Client: This site on an Acidobacteriota recombinase domain-containing protein is a largely hydrophobic, helical surface with scattered charges. How does a minibinder cover the greasy parts while accommodating the polar ones?

Target: MAKMERVREEVSAPPAPDYWKRKTDAGWRLAAVEWIREASAETGSSETREQIPYGLKIADDCVHLEAHPIERESLLLMLELIVQDRTLSEVAAELNDRGFRNRRGGEWGPAAVFNLLPRMIEVGPHVFSQDEWAARRRRLFRAV

Starting binder: QSELELAKEFHEELSKKFRRAIDRAYENNEPGISKEEKEEAERRIDKLFSNPELFEELLKYFQ

The two are predicted to dock like this:
């Protein structure tokens, strides 16, 4: 009965281009590959969609981020209601009433809206069109 | 009123709206947040509104 020898090598950099040829020439066969990455510190979710900022999605080239149309509309509505001095509970209720749902398909709650407050500020200039920002400006100054 | 003054007013009023939303969330317990969470949110909002990149982007919309 033949015994199989196994070796595990720690890597700190990509192997040289001839690394695989050297291993196969020496009689080794690839038995397993282990990948490691730093775990996300998530509360309540482990999906990669939570690593993509809300309002954005991966573009068709699988490299760049672009506006997520539905999530962008949700952020626009949230921002509009905050400009109108609605409470976070009222914001969540209005989103639900209009049929918007979170990434997990669930209803919005005030905690989820609260957690997105910084996101509305961060992505506004990059996600909203000039016309959308102009509309917010006009409403804000009319309220004042 | 100059475009710069209008942009500063918009920036300030928008910041006030966000702070008001945080204050009312804490007062109404909707969502239930601790005082520490309220203060952290306020610090994050203030830091974001202090970012000159945000202000420069907002200025483009007053041209």
């Amino acid at each position: 009965m033949a015994k199989m020898e196994r070796v595990r090598e720690e890597v700190s950099a990509p192997p040289a281009p001839d690394y695989w040829k050297r291993k196969t020439d020496a009689g080794w066969r690839l038995a397993a590959v282990e990948w490691i990455r730093e775990a996300s510190a998530e509360t309540g979710s482990s999906e990669t969609r939570e690593q993509i900022p809300y309002g954005l999605k991966i573009a068709d080239d699988c490299v760049h981020l672009e506006a997520h149309p539905i999530e962008r509309e949700s952020l626009l509505l949230m921002l509009e209601l905050i400009v109108q001095d609605r409470t976070l509970s009222e914001v969540a209720a209005e989103l639900n009433d209009r049929g918007f749902r979170n990434r997990r398909g669930g209803e919005w709650g005030p905690a989820a809206v609260f957690n997105l407050l910084p996101r509305m500020i961060e992505v506004g200039p990059h996600v909203f069109s000039q016309d959308e920002w102009a509309a917010r400006r006009r409403r804000l100054f009319r309220a004042v | 009123q100059s475009e710069l003054e209008l942009a500063k007013e918009f920036h300030e009023e928008l910041s006030k709206k966000f702070r008001r939303a945080i204050d009312r969330a804490y007062e109404n317990n909707e969502p239930g947040i601790s005082k520490e969470e309220k203060e952290e949110a306020e610090r994050r909002i203030d830091k974001l509104f202090s970012n000159p990149e945000l202000f420069e982007e907002l200025l483009k919309y007053f041209q």

Consultant: We can compare each edit with the working design, the best so far. All structures and effects on binding here are computed, not measured, and may be mistaken.

Client: What about A21M+I22Y+R24Q?

Consultant: Binder Ala21 grazes target Leu88, Ile22 rests on target Phe114 and Leu117, and Arg24 hydrogen-bonds to the target's Asp85 backbone. The set is expected to reduce affinity greatly. No reliable binding mode emerges; two larger side chains may crowd the interface.

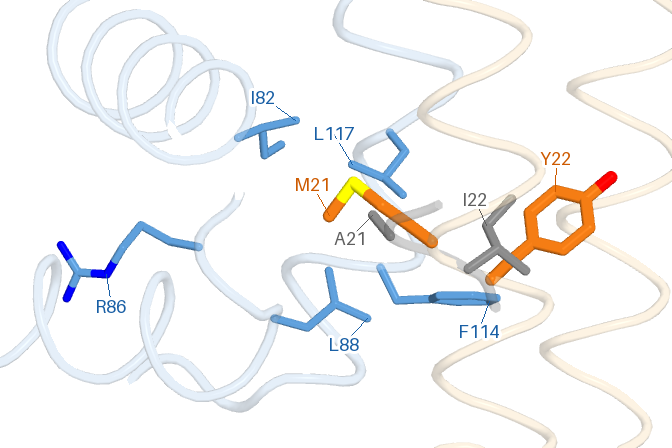
I22Y and A21M near target Leu88, Phe114 and Leu117, with old side chains gray, new ones orange and target residues blue. In every panel, a dashed line is a polar contact in that particular model; only those that persist from model to model count as bonds in the text.

Client: And L6I+A25L+I33L?

Consultant: Binder Leu6 brushes target Phe141, while Ala25 and Ile33 meet target Leu88 and Phe114, respectively. Predicted affinity falls sharply, and the binder's placement is uncertain. Leucine may overfill the alanine's space, but that edit is not isolated.

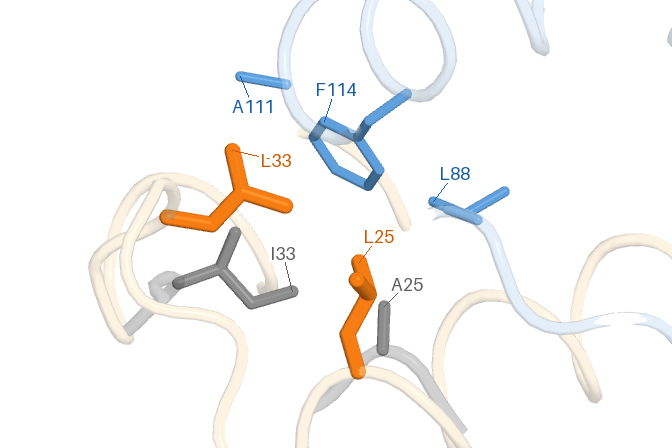
A25L and I33L beside target Leu88, Ala111 and Phe114.

Client: What does I33M do alone?

Consultant: Ile33 lies in a binder loop against target Phe114. Methionine is expected to reduce affinity greatly, leaving no dependable pose. The loop may need isoleucine's branched, less flexible shape.

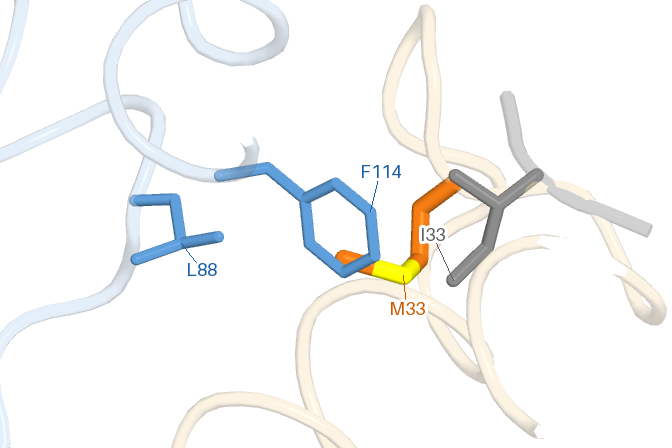
I33M laid onto the earlier pose, near target Leu88 and Phe114.

Client: How about K17E+R20Q+L54I?

Consultant: Binder Lys17 and Arg20 form salt bridges with target Asp85, and Leu54 touches target Pro125. A large loss of affinity is expected, with no trustworthy complex. Removing both positive charges and placing an acid near Asp85 is a plausible cause.

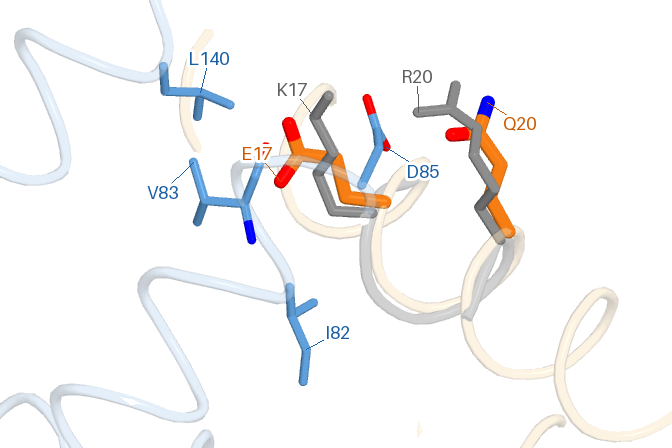
K17E and R20Q laid onto the earlier pose, around target Val83 and Asp85.

Client: And E9A?

Consultant: Glu9, on the binder's first helix, lies against target Phe141. Predicted affinity is about unchanged, so the starting design stays. Alanine keeps the contact, suggesting the acid contributes little.

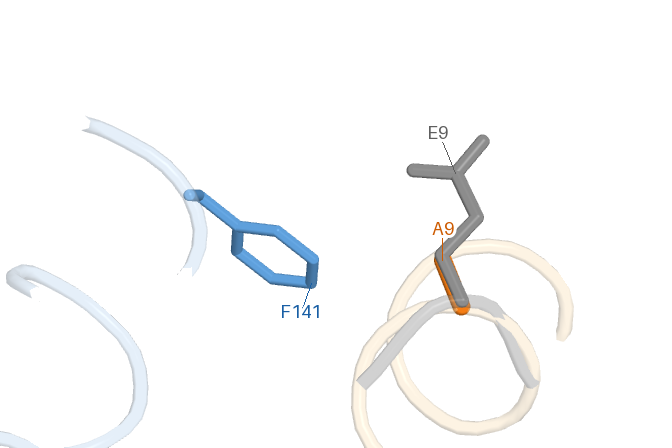
E9A beside target Phe141.

Client: What happens with F10Q+K17Y+E37Y?

Consultant: Binder Phe10 nestles among target Trp133, Arg137, Leu140 and Phe141; Lys17 pairs with target Asp85, and Glu37 skims target Phe114. This round is expected to reduce affinity severely. No clear pose results, perhaps because both hydrophobic packing and a salt bridge are sacrificed.

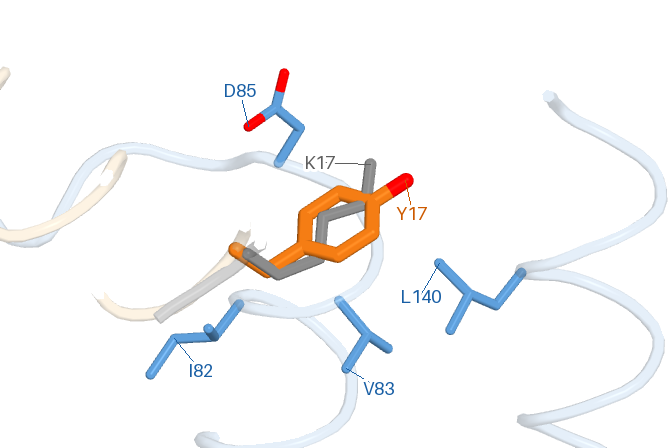
K17Y near target Val83, Asp85 and Leu140.

Client: And with L14R+E37Q+L48I?

Consultant: Binder Leu14 lightly meets target Leu79, Val83, Trp133 and Leu140. Glu37 skims target Phe114, and Leu48 covers target Pro118, Ile121 and Glu122. Expected affinity drops steeply, and docking is uncertain. Arginine's charge in hydrophobic surroundings is one suspect.

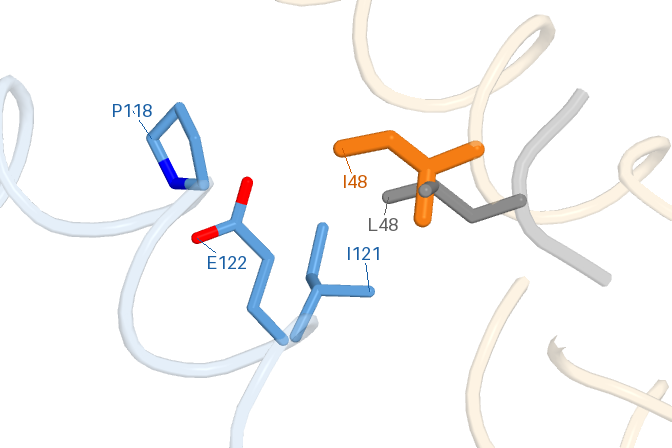
L48I beside target Pro118, Ile121 and Glu122.

Client: What about L58A?

Consultant: Leu58, on the binder's third helix, leans on target Trp133. The edit is expected to reduce affinity. Alanine only grazes target Pro125, while binder Tyr61 loses its hydrogen bond there and Ile45 leaves target Leu117. Leucine's bulk probably helps seat the helix.

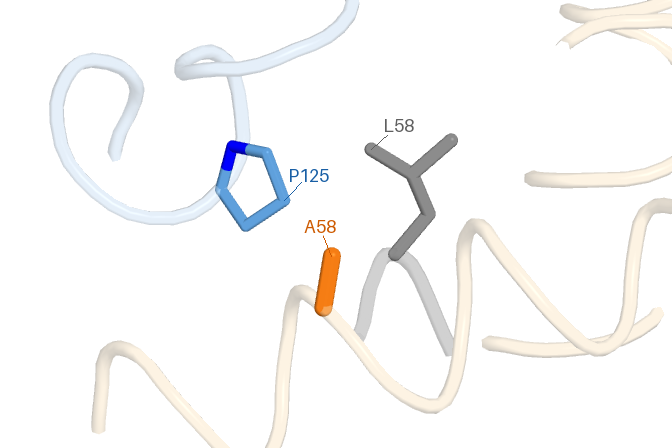
L58A near target Pro125, with the old binder laid onto the new pose.

Client: How about F49M+L54F+Y61I?

Consultant: Binder Phe49 touches target Ile121, and Leu54 target Pro125. Tyr61 contacts target Gln130 and Trp133, with hydrogen bonds to Pro125 and Arg137. Together the edits are expected to enhance affinity, and they enter the working design. Met49 keeps target Ile121, Phe54 spans target Ile121 and Pro125, and Ile61 rests on target Trp133. Binder Ile45 also gains target Pro118. Better hydrophobic fit may outweigh the lost hydrogen bonds, though no single edit can be credited.

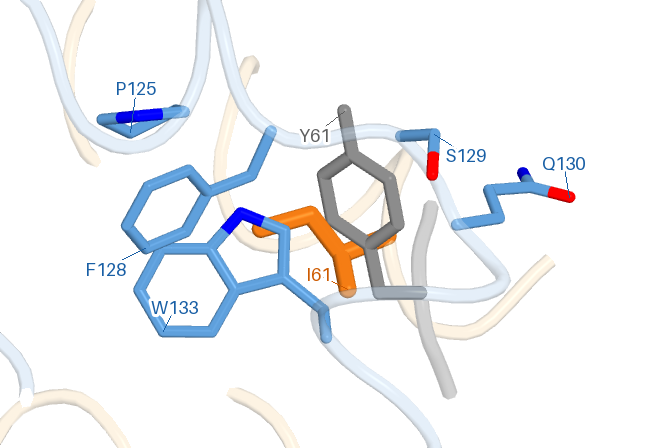
Y61I among target Pro125, Gln130 and Trp133.

Client: And L6K?

Consultant: Binder Leu6 just reaches target Phe141. Affinity is expected to stay about level, and the edit is not kept. Lysine makes no steady contact, suggesting a peripheral position.

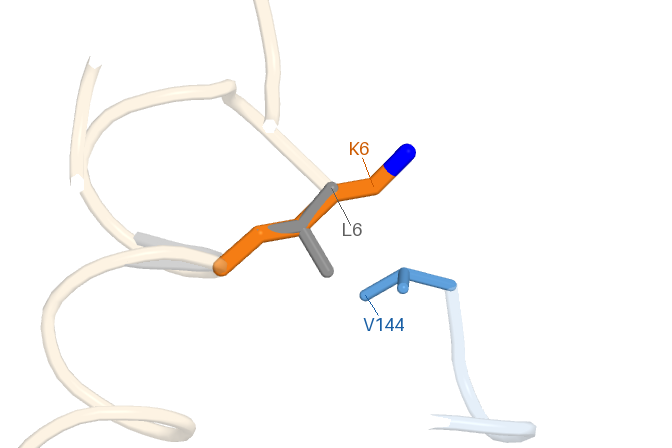
L6K near target Val144, with the old binder laid onto the new pose.

Client: What does E13F+I45L+E57A do?

Consultant: Binder Glu13 brushes target Leu140, Ile45 sits on target Leu117, Pro118 and Ile121, and Glu57 meets target Pro125. Predicted affinity is much lower. Phe13 reaches target Val83, Leu140 and Phe141, and Ala57 keeps its contact, but Leu45 only grazes target Ile121. Binder Phe10, Ile22 and Phe62 also lose contacts, so the overall fit may suffer.

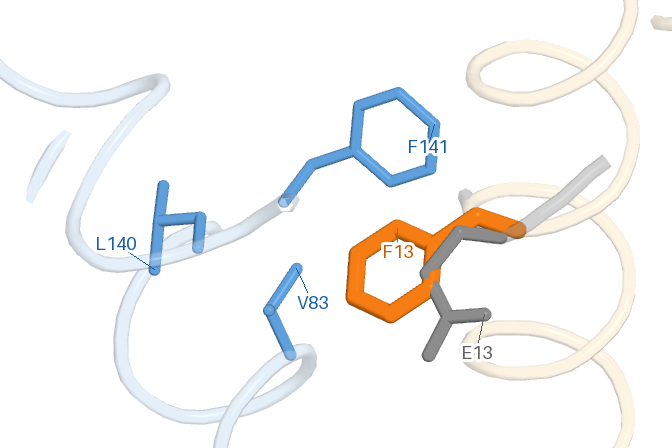
E13F beside target Val83, Leu140 and Phe141.

Client: And E3P+E13F+R44Y?

Consultant: Binder Glu3 has no steady partner, Glu13 brushes target Leu140, and Arg44 lies on target Pro118. The combination is expected to reduce affinity greatly. Pro3 stays clear, Phe13 meets target Val83 and Leu140, and Tyr44 hydrogen-bonds to target Glu122. However, binder Ile22 and Ala25 lose target Leu117 and Leu88, so the new contacts may come at the cost of seating elsewhere.

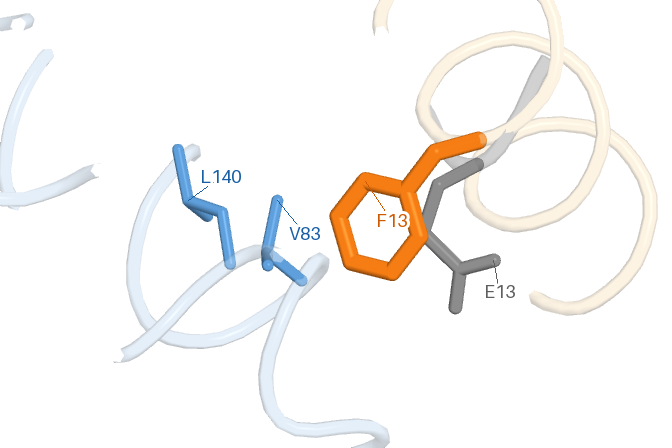
E13F near target Val83 and Leu140.

Client: What about I45L alone?

Consultant: Ile45, on the binder's second helix, covers target Leu117, Pro118 and Ile121. A large reduction in affinity is expected. Leucine retains only Ile121, and binder Ile22 and Ala25 again lose those contacts. The two side chains are isomers, so the position of the branch probably matters.

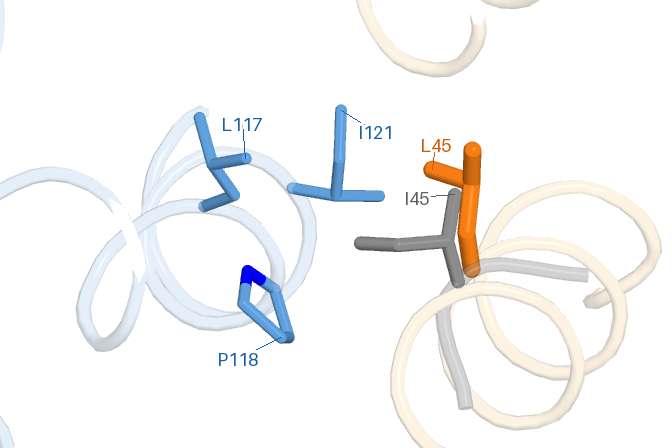
I45L against target Leu117, Pro118 and Ile121.

Client: And H11R?

Consultant: His11, on the binder's first helix, has no steady target contact. Arginine is expected to enhance affinity and joins the working design, though it has none either. Binder Glu13, Glu57 and Ile61 gain target Phe141, Trp133 and Ala134, respectively, while binder Phe10, Ile45 and Phe62 lose some packing. The contacts do not clearly explain the gain.

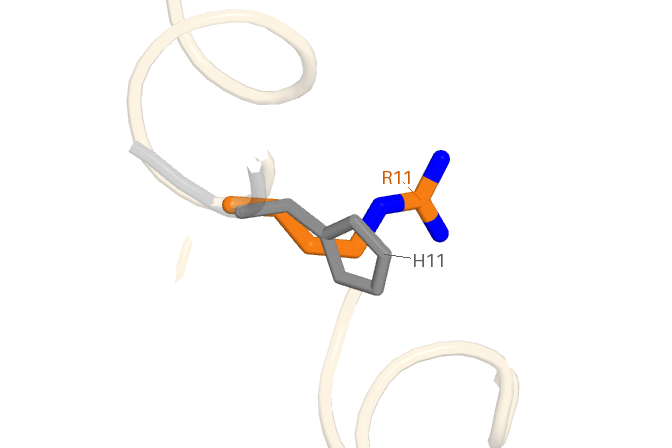
H11R, with no target residue close enough to draw.

Client: How about E30H+F54G+E57D?

Consultant: Binder Glu30 hydrogen-bonds to target Ser89, while Phe54 and Glu57 both touch target Pro125 and Trp133. Computed affinity falls markedly. His30 merely brushes target Ser89 and Pro110, and Gly54 and Asp57 make no steady contact. Lost packing, the missing hydrogen bond and glycine's weak helix preference could all contribute.

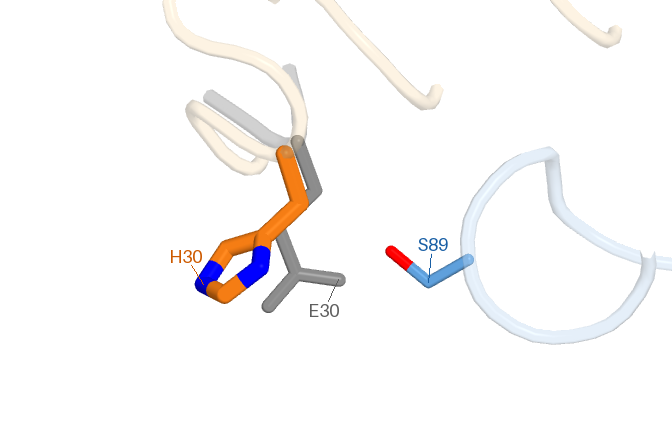
E30H beside target Ser89.

Client: And K17F?

Consultant: Binder Lys17 lies along target Ile82, Val83 and Leu140 and pairs with Asp85. The edit is expected to reduce affinity sharply. Phenylalanine keeps the hydrophobic contacts but loses the salt bridge. Binder Arg24 gains one to Asp85, yet binder Pro31, Ile45 and Leu48 each lose a partner. The position seems to suit a charge at the end of a hydrocarbon chain.

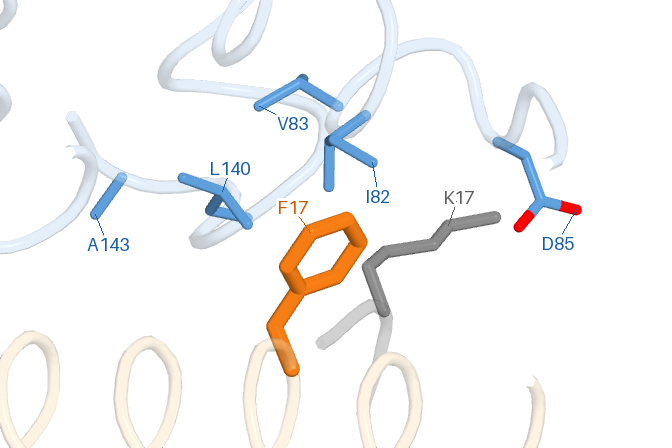
K17F among target Ile82, Val83, Asp85 and Leu140.

Client: What happens with P31E+I45P+F54L?

Consultant: Binder Pro31 fits against target Pro110, Ala111 and Phe114; Ile45 against target Leu117 and Pro118; and Phe54 against target Ile121, Pro125 and Trp133. Much weaker binding is predicted, without a reliable arrangement. Proline may disrupt the second helix, and glutamate may suit the nonpolar patch poorly.

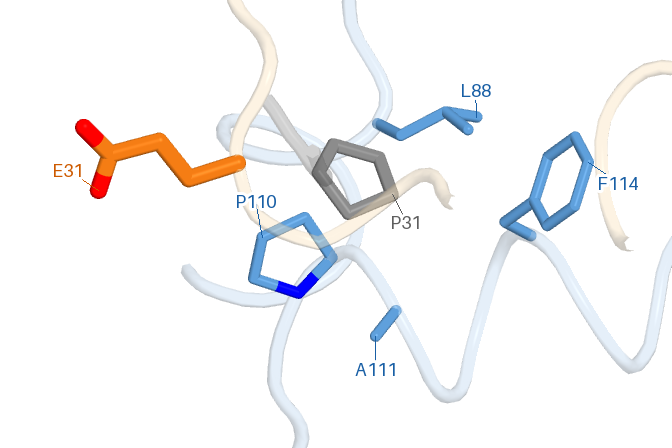
P31E laid onto the earlier pose, near target Pro110, Ala111 and Phe114.

Client: And L6F+F54L+L58V?

Consultant: Binder Leu6 now grazes target Arg137, while Phe54 and Leu58 both press on target Trp133. These edits are expected to reduce affinity greatly, and the complex is uncertain. The smaller side chains may leave Trp133 poorly covered.

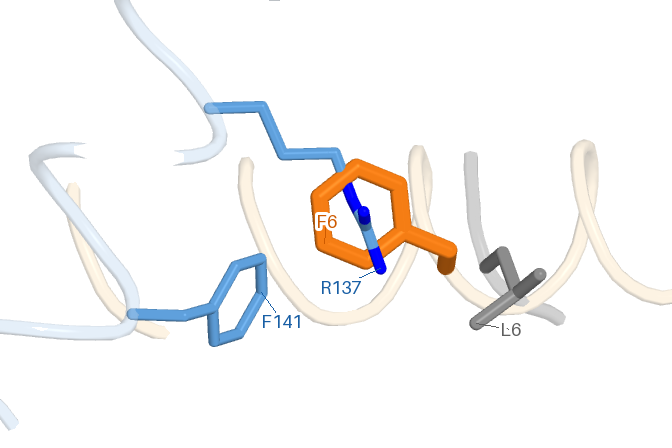
L6F laid onto the earlier pose, near target Arg137 and Phe141.

Client: Which design comes out best?

Consultant: The one carrying H11R+F49M+L54F+Y61I. Its interface is confidently modelled, and its predicted affinity is far above that of the start.

Final binder: QSELELAKEFREELSKKFRRAIDRAYENNEPGISKEEKEEAERRIDKLMSNPEFFEELLKIFQ

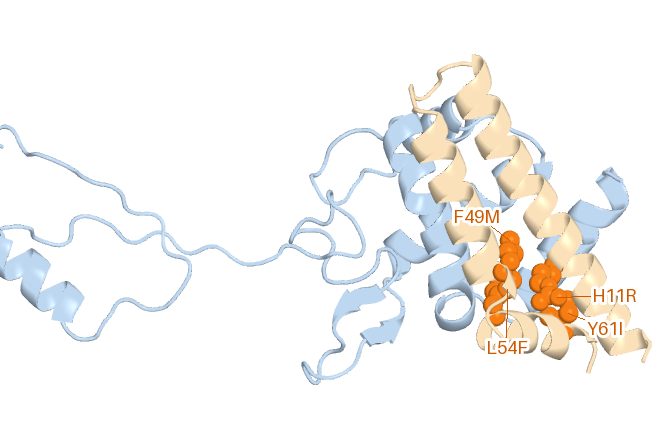
The final complex, with the target pale blue, the binder pale orange and changed side chains as orange spheres.

Client: What does this target want from a binder?

Consultant: The predictions favor closely fitted hydrophobic packing. Binder Phe18, Ile22, Pro31, Ile33, Ile45 and Leu48 cover the target surface around Phe114, Leu117 and Ile121, with single edits supporting isoleucine at 33 and 45. Binder Phe10, Phe54 and Leu58 supply bulk against target Trp133, and Met49, Phe54 and Ile61 are favored as a group. Positive charge from binder Lys17 and Arg20 suits target Asp85, and binder Arg11 is favored for unclear reasons. Binder positions 6 and 9 appear more forgiving. The predictions argue against removing Lys17's charge, shrinking Leu58, or assuming that one hydrophobic side chain can stand in for another.